Client: An arginine sits on a loop at this site on the target, an Actinomycetes RelE/ParE family toxin from a type II toxin-antitoxin system.

The target sequence is: MSAPPFRLRYTREASSILDDLQRPQFEKKRKKVDKARRMLRDQGPAYPGLNSHKFSSLSGPNGEEVWESYVENRTPGAWRIFWIYGPAADEITIISVGPHPDRG

The 83-residue minibinder starts as: SKAKAFLFKLIADYQNGKISINEFVKRFLSFGEAVDKGEYGLSKKEYVAVLKAAYKDVAAKKNPSKDEKVILDMLENEIDDYE

The predicted pose of the binder on its target:
Amino acid sequence: MSAPPFRLRYTREASSILDDLQRPQFEKKRKKVDKARRMLRDQGPAYPGLNSHKFSSLSGPNGEEVWESYVENRTPGAWRIFWIYGPAADEITIISVGPHPDRG
Amino acid sequence: SKAKAFLFKLIADYQNGKISINEFVKRFLSFGEAVDKGEYGLSKKEYVAVLKAAYKDVAAKKNPSKDEKVILDMLENEIDDYE
């Protein structure tokens, strides 16, 4: 198990979502996502404010166990970051960012 | 208020070593759900006021510990979610 800081990597899907968030109408959401990404990078997944949990409804590209971390506490469809450890021991790969499905 | 008393006791229980920071986070999130369900009879503005009062209390005490900074972060996130 590696300690922070982690190097963050992004799938094509995650990168596309983050690019879309650069639009001005998404400023508030972008700032919340940026804060969560910084915490994941600098403090790691065990940082209590991220409330990280395994997310069994999704698998990584090579069958990796997917985790979710909180971006928002309370909204309908509160946003999460979905990520996996790796590929290197000091890396985290962000799979997606977006609202938690009701069937979470 | 009952909600304010609960939140301040929860913070104190962490500060006095009675619960871990991870247990604080779990109970705080459950508390927010209870508020949303109307169990404390609070408007959103009243809840935000309770959260801000707790924030001021924790922020004013002294050099906040690493875990107290987590508490401040959780309170800020909740305020931001309701504002």

Consultant: That is target Arg74. All structures and outcomes here are computed, with binding judged by scoring predicted interfaces rather than by measurement. Each variant mutates the binder and is compared with the parent sequence, the best design so far.

Client: What about Asp36Glu, where the helix 2 aspartate grazes target Arg74?

Consultant: It scores level with the parent sequence. The longer acid still only brushes the arginine.

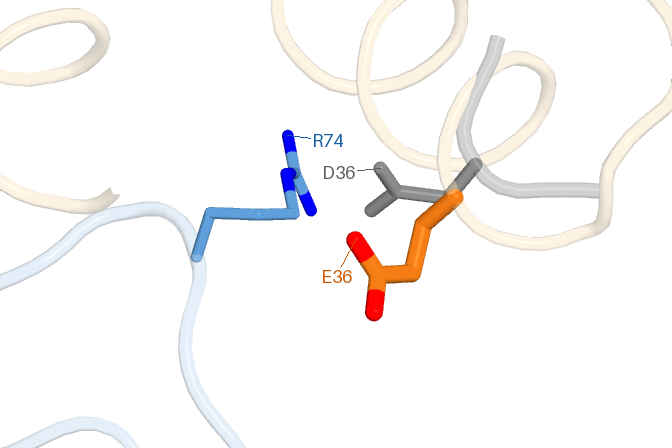
Asp36Glu near target Arg74, with the old side chain gray, the new one orange and target residues blue. Only one of the repeated predictions is pictured each time, with dashes for its possible hydrogen bonds; the text goes by what most predictions agree on, which may be fewer bonds.

Client: And Ser30Asp + Asp80Pro? The serine skims target Arg74, and the aspartate's backbone hydrogen-bonds to target Lys28.

Consultant: The score hardly moves. Binder Asp30 has no lasting contact, while Pro80 rests on target Thr75. Helix 4 gains backbone hydrogen bonds to target Asn73 and Lys32 but loses packing on Tyr47, Pro48 and Gly49, perhaps an even trade.

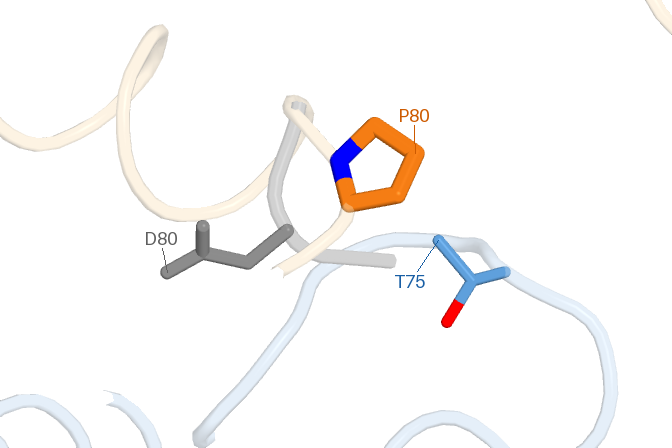
Asp80Pro near target Thr75, with the old binder laid onto the new pose.

Client: Glu83Tyr changes the terminal residue, which lightly touches target Lys28. Any effect?

Consultant: It is a tie. The tyrosine hydrogen-bonds to that lysine through its backbone, which requires no aromatic ring.

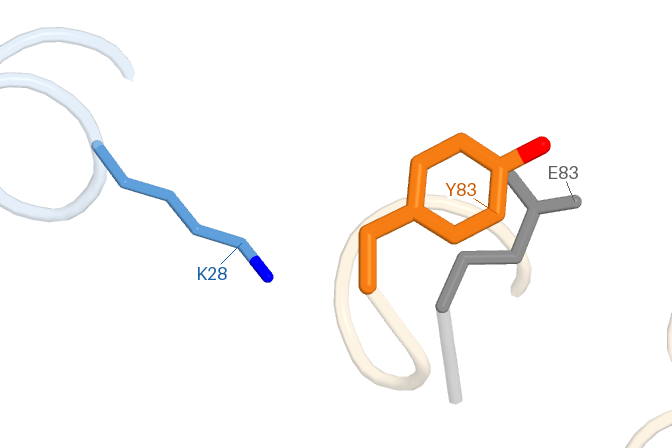
Glu83Tyr beside target Lys28.

Client: How about Leu29Gln + Glu33Lys? The leucine lies against target Asn51, Tyr70 and Asn73, its backbone bonding to Arg74, which the glutamate grazes.

Consultant: This variant is inferior by the score, with no reliable placement. A polar amide may suit the leucine's patch poorly, or lysine may repel the arginine.

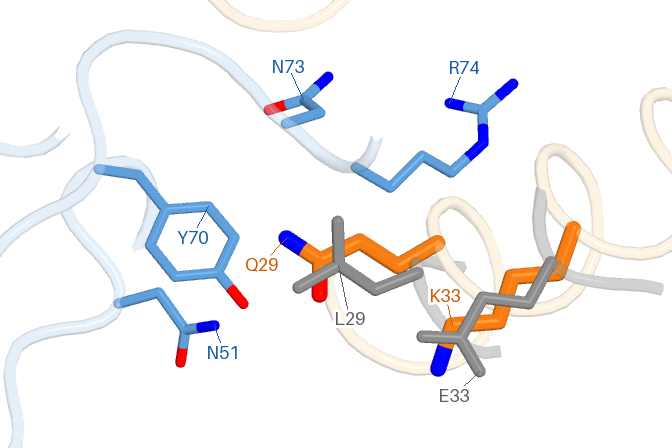
Leu29Gln + Glu33Lys with target Asn51, Tyr70, Asn73 and Arg74.

Client: Asn22Lys + Val48Ile? The asparagine brushes target Pro48; the helix 3 valine has no regular target partner.

Consultant: The two designs score alike. Neither new side chain keeps hold of the target, so both positions look peripheral.

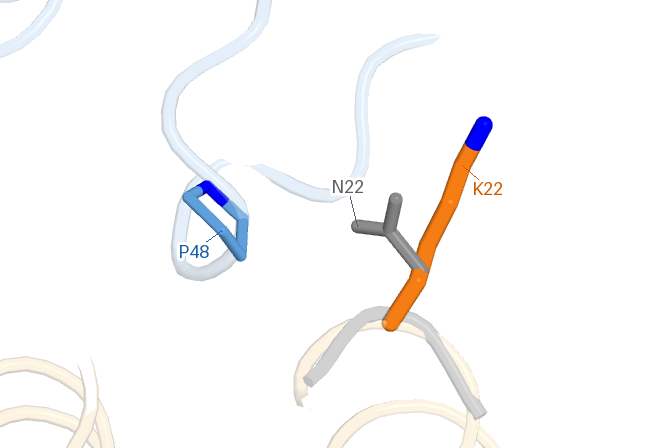
Asn22Lys near target Pro48.

Client: Take Val70Ser + Asp81Tyr in helix 4. The valine covers target Tyr47 and Pro48. The aspartate salt-bridges target Lys32, hydrogen-bonds to the backbone of Asn73 and Arg74, and leans on Arg74, close to the like-charged Glu72.

Consultant: By the score it is far inferior, and its position is uncertain. Serine offers less nonpolar surface, and tyrosine cannot reproduce a compact carboxylate's bonds. Either loss could be responsible.

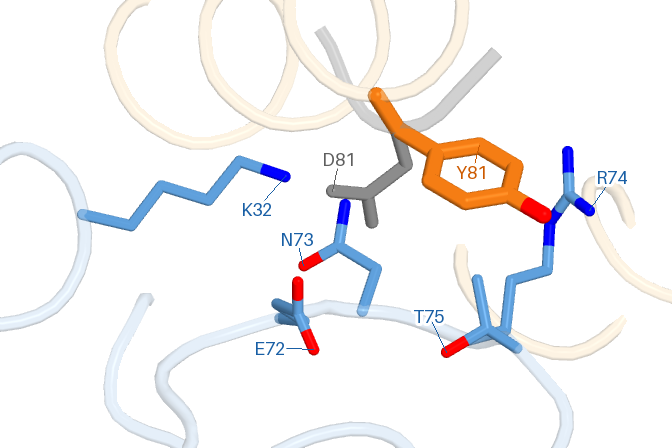
Asp81Tyr with target Lys32, Glu72, Asn73, Arg74 and Thr75.

Client: What of Asp57Glu, at a helix 3 position without sustained target contact?

Consultant: It is superior by the score and becomes the parent sequence. The glutamate also stays off the target, so contacts do not explain the gain.

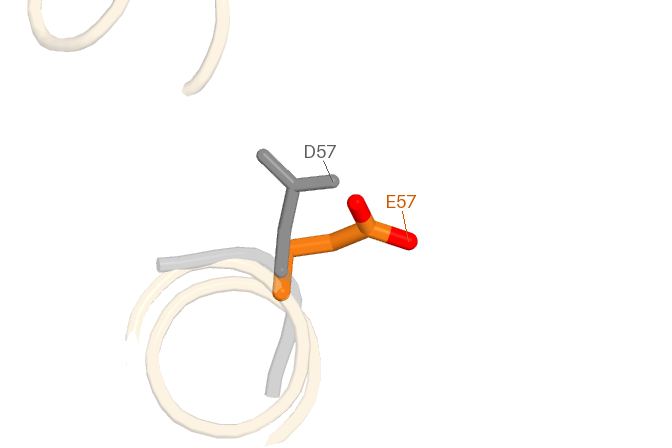
Asp57Glu, with no target residue close enough to draw.

Client: And Asp36Trp + Val70Asn, replacing the light touch on target Arg74 and the packing on target Tyr47 and Pro48?

Consultant: That comes out about even. Tryptophan lies on target Thr75 and Pro76, while asparagine only skims Pro48. Binder Asp73 gains packing on target Tyr47, and binder Met74 leaves target Gly49. The gains may offset the losses.

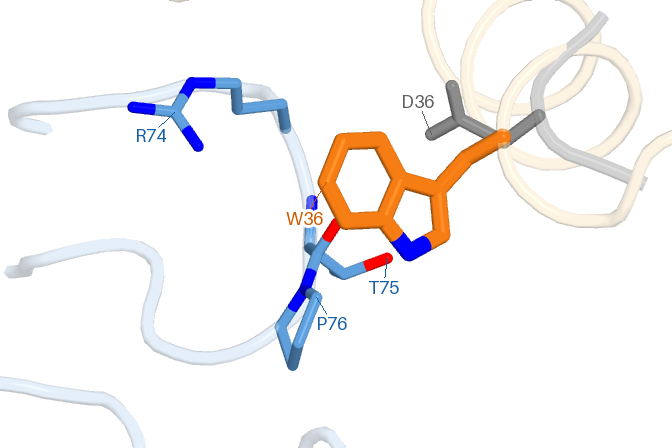
Asp36Trp with target Arg74, Thr75 and Pro76.

Client: Ser30Gly + Glu78Thr? The serine grazes target Arg74; the helix 4 glutamate salt-bridges it and hydrogen-bonds to target Asn73.

Consultant: The pair is far superior by the score, and both are carried forward. Threonine keeps the hydrogen bond without the salt bridge, and glycine makes no lasting contact. Binder Asp36 now packs against and hydrogen-bonds to target Thr75, though binder Glu76 loses its bridge to target Lys35. Smaller residues may let the target loop settle against helix 2, but neither mutation is tested alone.

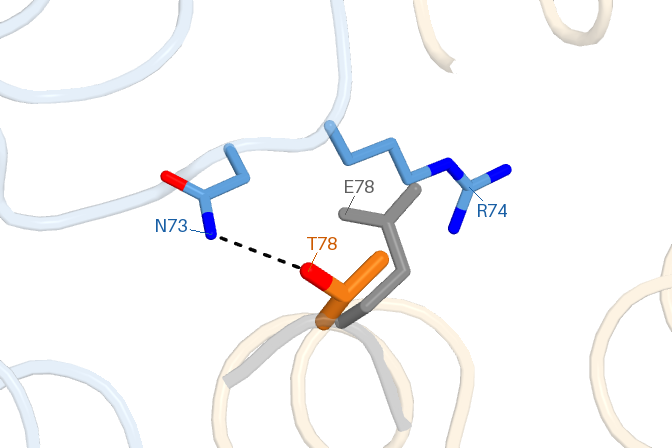
Glu78Thr with target Asn73 and Arg74.

Client: What happens with Glu33Val + Asp81Pro? The glutamate now brushes target Thr75, and the aspartate holds target Lys32 and the Arg74 loop.

Consultant: It is far inferior by the score. The binder sits differently, with valine on target Asp20 and Arg23 and proline just reaching target Pro24 and Gln25. Proline removes the carboxylate and can distort a helix, which plausibly releases the loop, although valine may contribute.

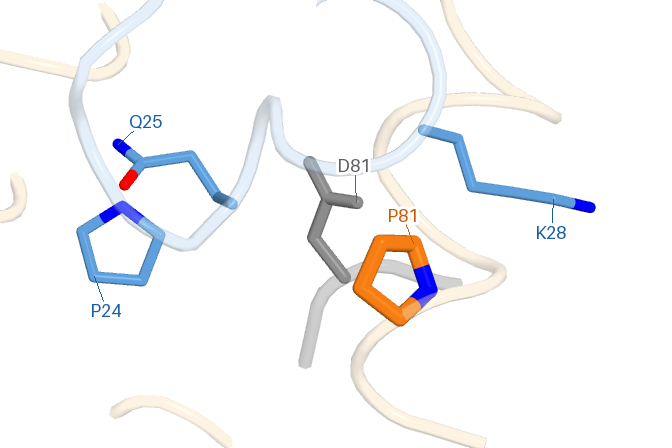
Asp81Pro near target Pro24, Gln25 and Lys28, with the old binder laid onto the new pose.

Client: Asp80Ala + Asp81Tyr changes neighbours, one bonded through its backbone to target Lys28, the other to target Lys32 and the loop. How does it fare?

Consultant: The score puts it far below the parent sequence, and no dependable arrangement emerges. Both variants containing Asp81Tyr behave this way, casting suspicion on the bulky, uncharged ring without isolating it.

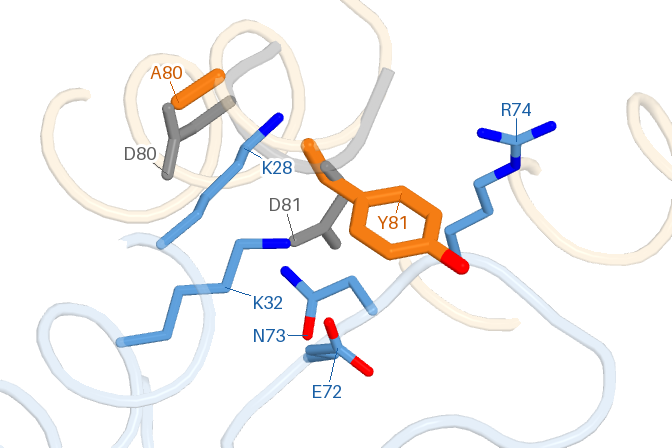
Asp80Ala + Asp81Tyr laid onto the earlier design's pose, with target Lys28, Lys32, Glu72, Asn73 and Arg74.

Client: And Glu33Leu + Asp80Ala, at the glancing contact with target Thr75 and the backbone bond to target Lys28?

Consultant: This is far inferior by the score too. Leucine still skims the threonine, alanine merely grazes target Lys32 with the backbone bond gone, and binder Asp36 loses its packing on target Thr75. Removing two acids beside a basic site may matter, but the earlier tie with Asp80Pro suggests position 80 need not always be acidic.

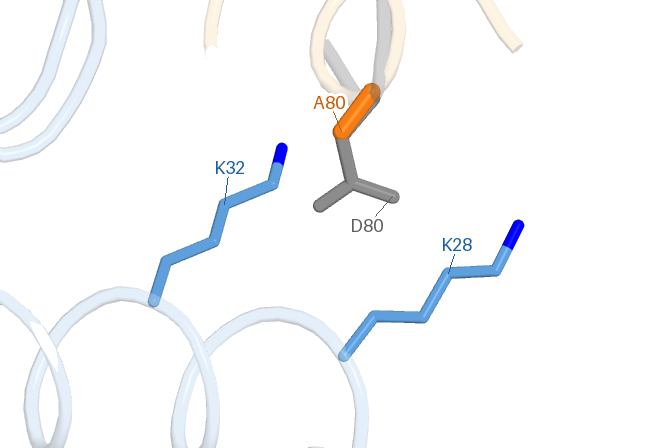
Asp80Ala with target Lys28 and Lys32.

Client: Tyr14Gln + Lys44Asp? The helix 1 tyrosine has no stable target contact, and the helix 3 lysine lies against target Arg74, positive beside positive.

Consultant: The variant is superior by the score, so both mutations enter the parent sequence. Binder Asp44 salt-bridges the arginine, while Gln14 stays out of the interface. Turning repulsion into attraction is the likely reason, though the glutamate-free pair does not separate the two effects.

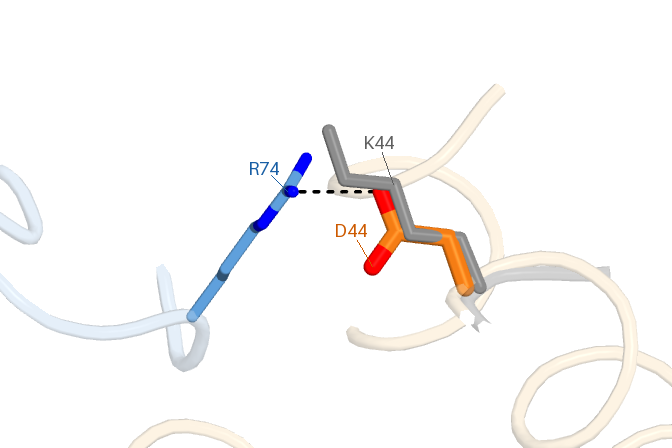
Lys44Asp beside target Arg74.

Client: What about Asn22Tyr + Pro64Leu? The asparagine skims target Pro48, and the loop proline keeps no target contact.

Consultant: The score is essentially unchanged. Tyrosine rests on target Pro48 and hydrogen-bonds to the backbone of target Ala46, while leucine finds no partner. Extra contacts need not improve predicted binding.

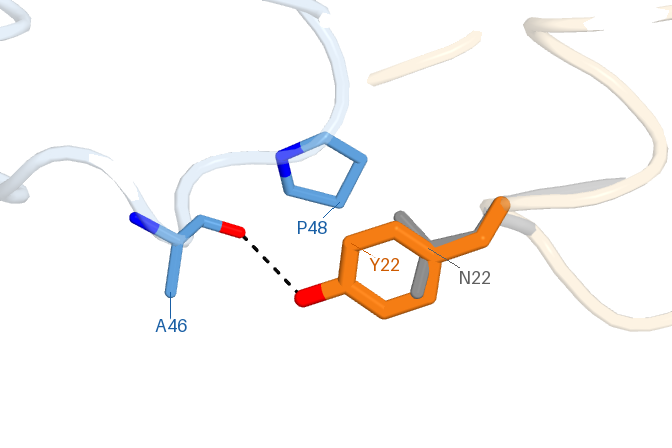
Asn22Tyr with target Ala46 and Pro48.

Client: Val70Phe + Thr78Glu? The valine sits on target Tyr47 and Pro48, and the threonine bonds to target Asn73.

Consultant: It proves far inferior by the score and cannot be placed with confidence. Phenylalanine may crowd the valine's patch, and glutamate undoes half of an earlier favorable pair.

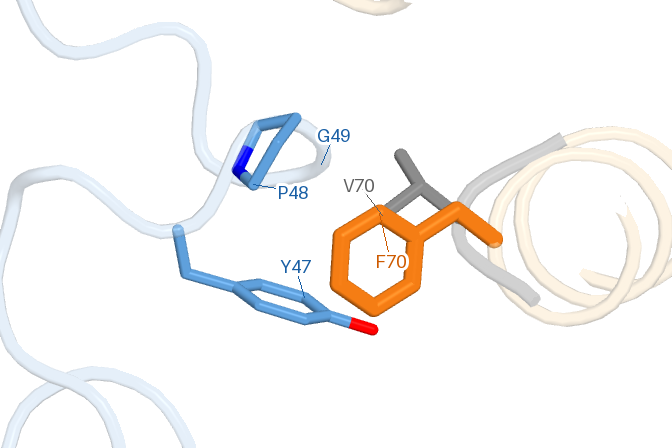
Val70Phe with target Tyr47, Pro48 and Gly49.

Client: Consider Leu29Arg + Asp73Leu. The leucine covers target Asn51, Tyr70 and Asn73; the helix 4 aspartate salt-bridges target Lys35 and hydrogen-bonds to target Tyr47.

Consultant: By the score, that is far inferior. The new arginine keeps packing on target Asn51 and Tyr70 and hydrogen-bonds to Asn73, but binder Leu73 trades both polar bonds for contact with target Met39. The cost could come from those lost bonds or from confining a charge at position 29.

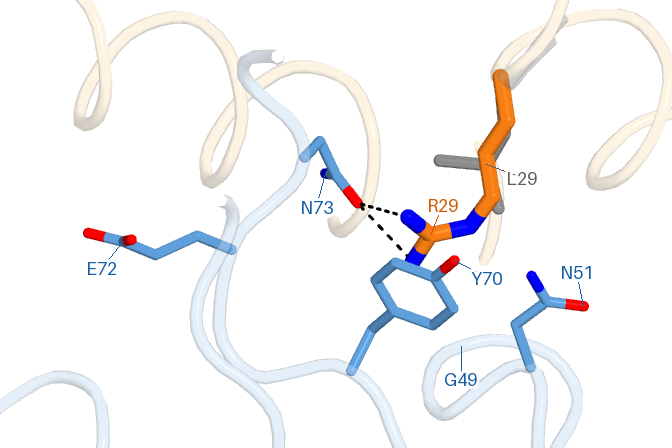
Leu29Arg with target Gly49, Asn51, Tyr70, Glu72 and Asn73.

Client: And Ala59Ser, where the helix 3 alanine has no persistent target contact?

Consultant: It matches the parent sequence in score. Serine does not engage the target either, so its hydroxyl apparently adds little.

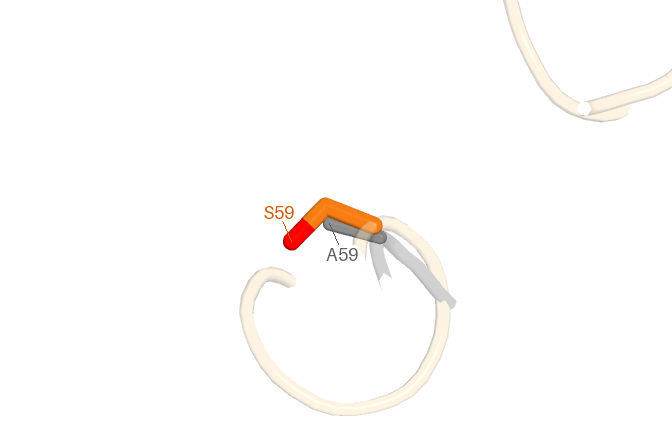
Ala59Ser, with no target residue near enough to show.

Client: Thr78Ser + Asp81Lys? Both old residues hydrogen-bond to target Asn73, and the aspartate also holds target Lys32 and Arg74.

Consultant: The result is far inferior by the score, with no trustworthy pose. Lysine brings positive charge toward two basic residues and cannot accept the aspartate's hydrogen bonds. That seems the likelier cause, though threonine's lost methyl may count.

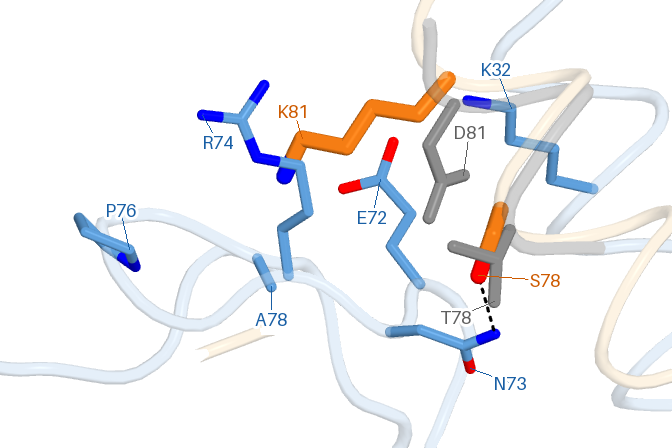
Thr78Ser + Asp81Lys with target Lys32, Glu72, Asn73, Arg74, Pro76 and Ala78.

Client: How about Leu29Phe + Glu57Asp? The leucine meets target Asn51, Tyr70 and Asn73, and the glutamate lies outside the interface.

Consultant: It ranks far inferior by the score. Phenylalanine keeps the same partners and aspartate has none. Binder Thr78 gains packing on target Asn73, while binder Asp81 loses the bond from its own backbone to target Arg74. The ring may nudge that loop, but reversing the favorable Asp57Glu could also contribute.

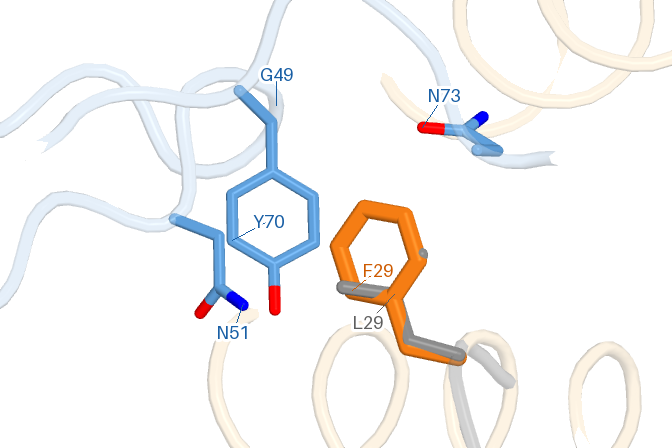
Leu29Phe with target Gly49, Asn51, Tyr70 and Asn73.

Client: Which design ranks highest overall?

Consultant: The one carrying Tyr14Gln + Ser30Gly + Lys44Asp + Asp57Glu + Glu78Thr. It is far superior to the start by the score, with a confidently predicted interface.

Its sequence is: SKAKAFLFKLIADQQNGKISINEFVKRFLGFGEAVDKGEYGLSDKEYVAVLKAAYKEVAAKKNPSKDEKVILDMLENTIDDYE

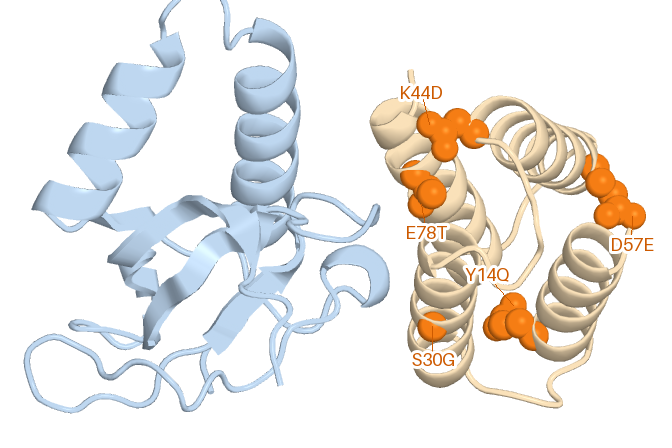
The final complex, with the target pale blue, the binder pale orange and side chains that differ from the start as orange spheres.

Client: So what does this target want from a binder?

Consultant: The predictions favor acids facing its basic residues: binder Asp81 at target Lys32 and the Arg74 loop, binder Asp44 at target Arg74, and binder Asp73 at target Lys35. They favor moderately sized nonpolar side chains for packing, with binder Leu29 on target Asn51, Tyr70 and Asn73, and binder Ile21, Val25, Val70 and Met74 around target Tyr47, Pro48 and Gly49. The small binder pair Gly30 and Thr78 is preferred, accompanied by Asp36 bonding to target Thr75, and binder Glu57 helps for reasons unseen.

They disfavor variants that replace binder Asp81 or Leu29, put phenylalanine at 70 with glutamate at 78, or strip the acids from both 33 and 80. Positive charge beside target Arg74 also looks unwelcome. Most of this evidence comes from paired mutations, so each single-position preference remains an inference.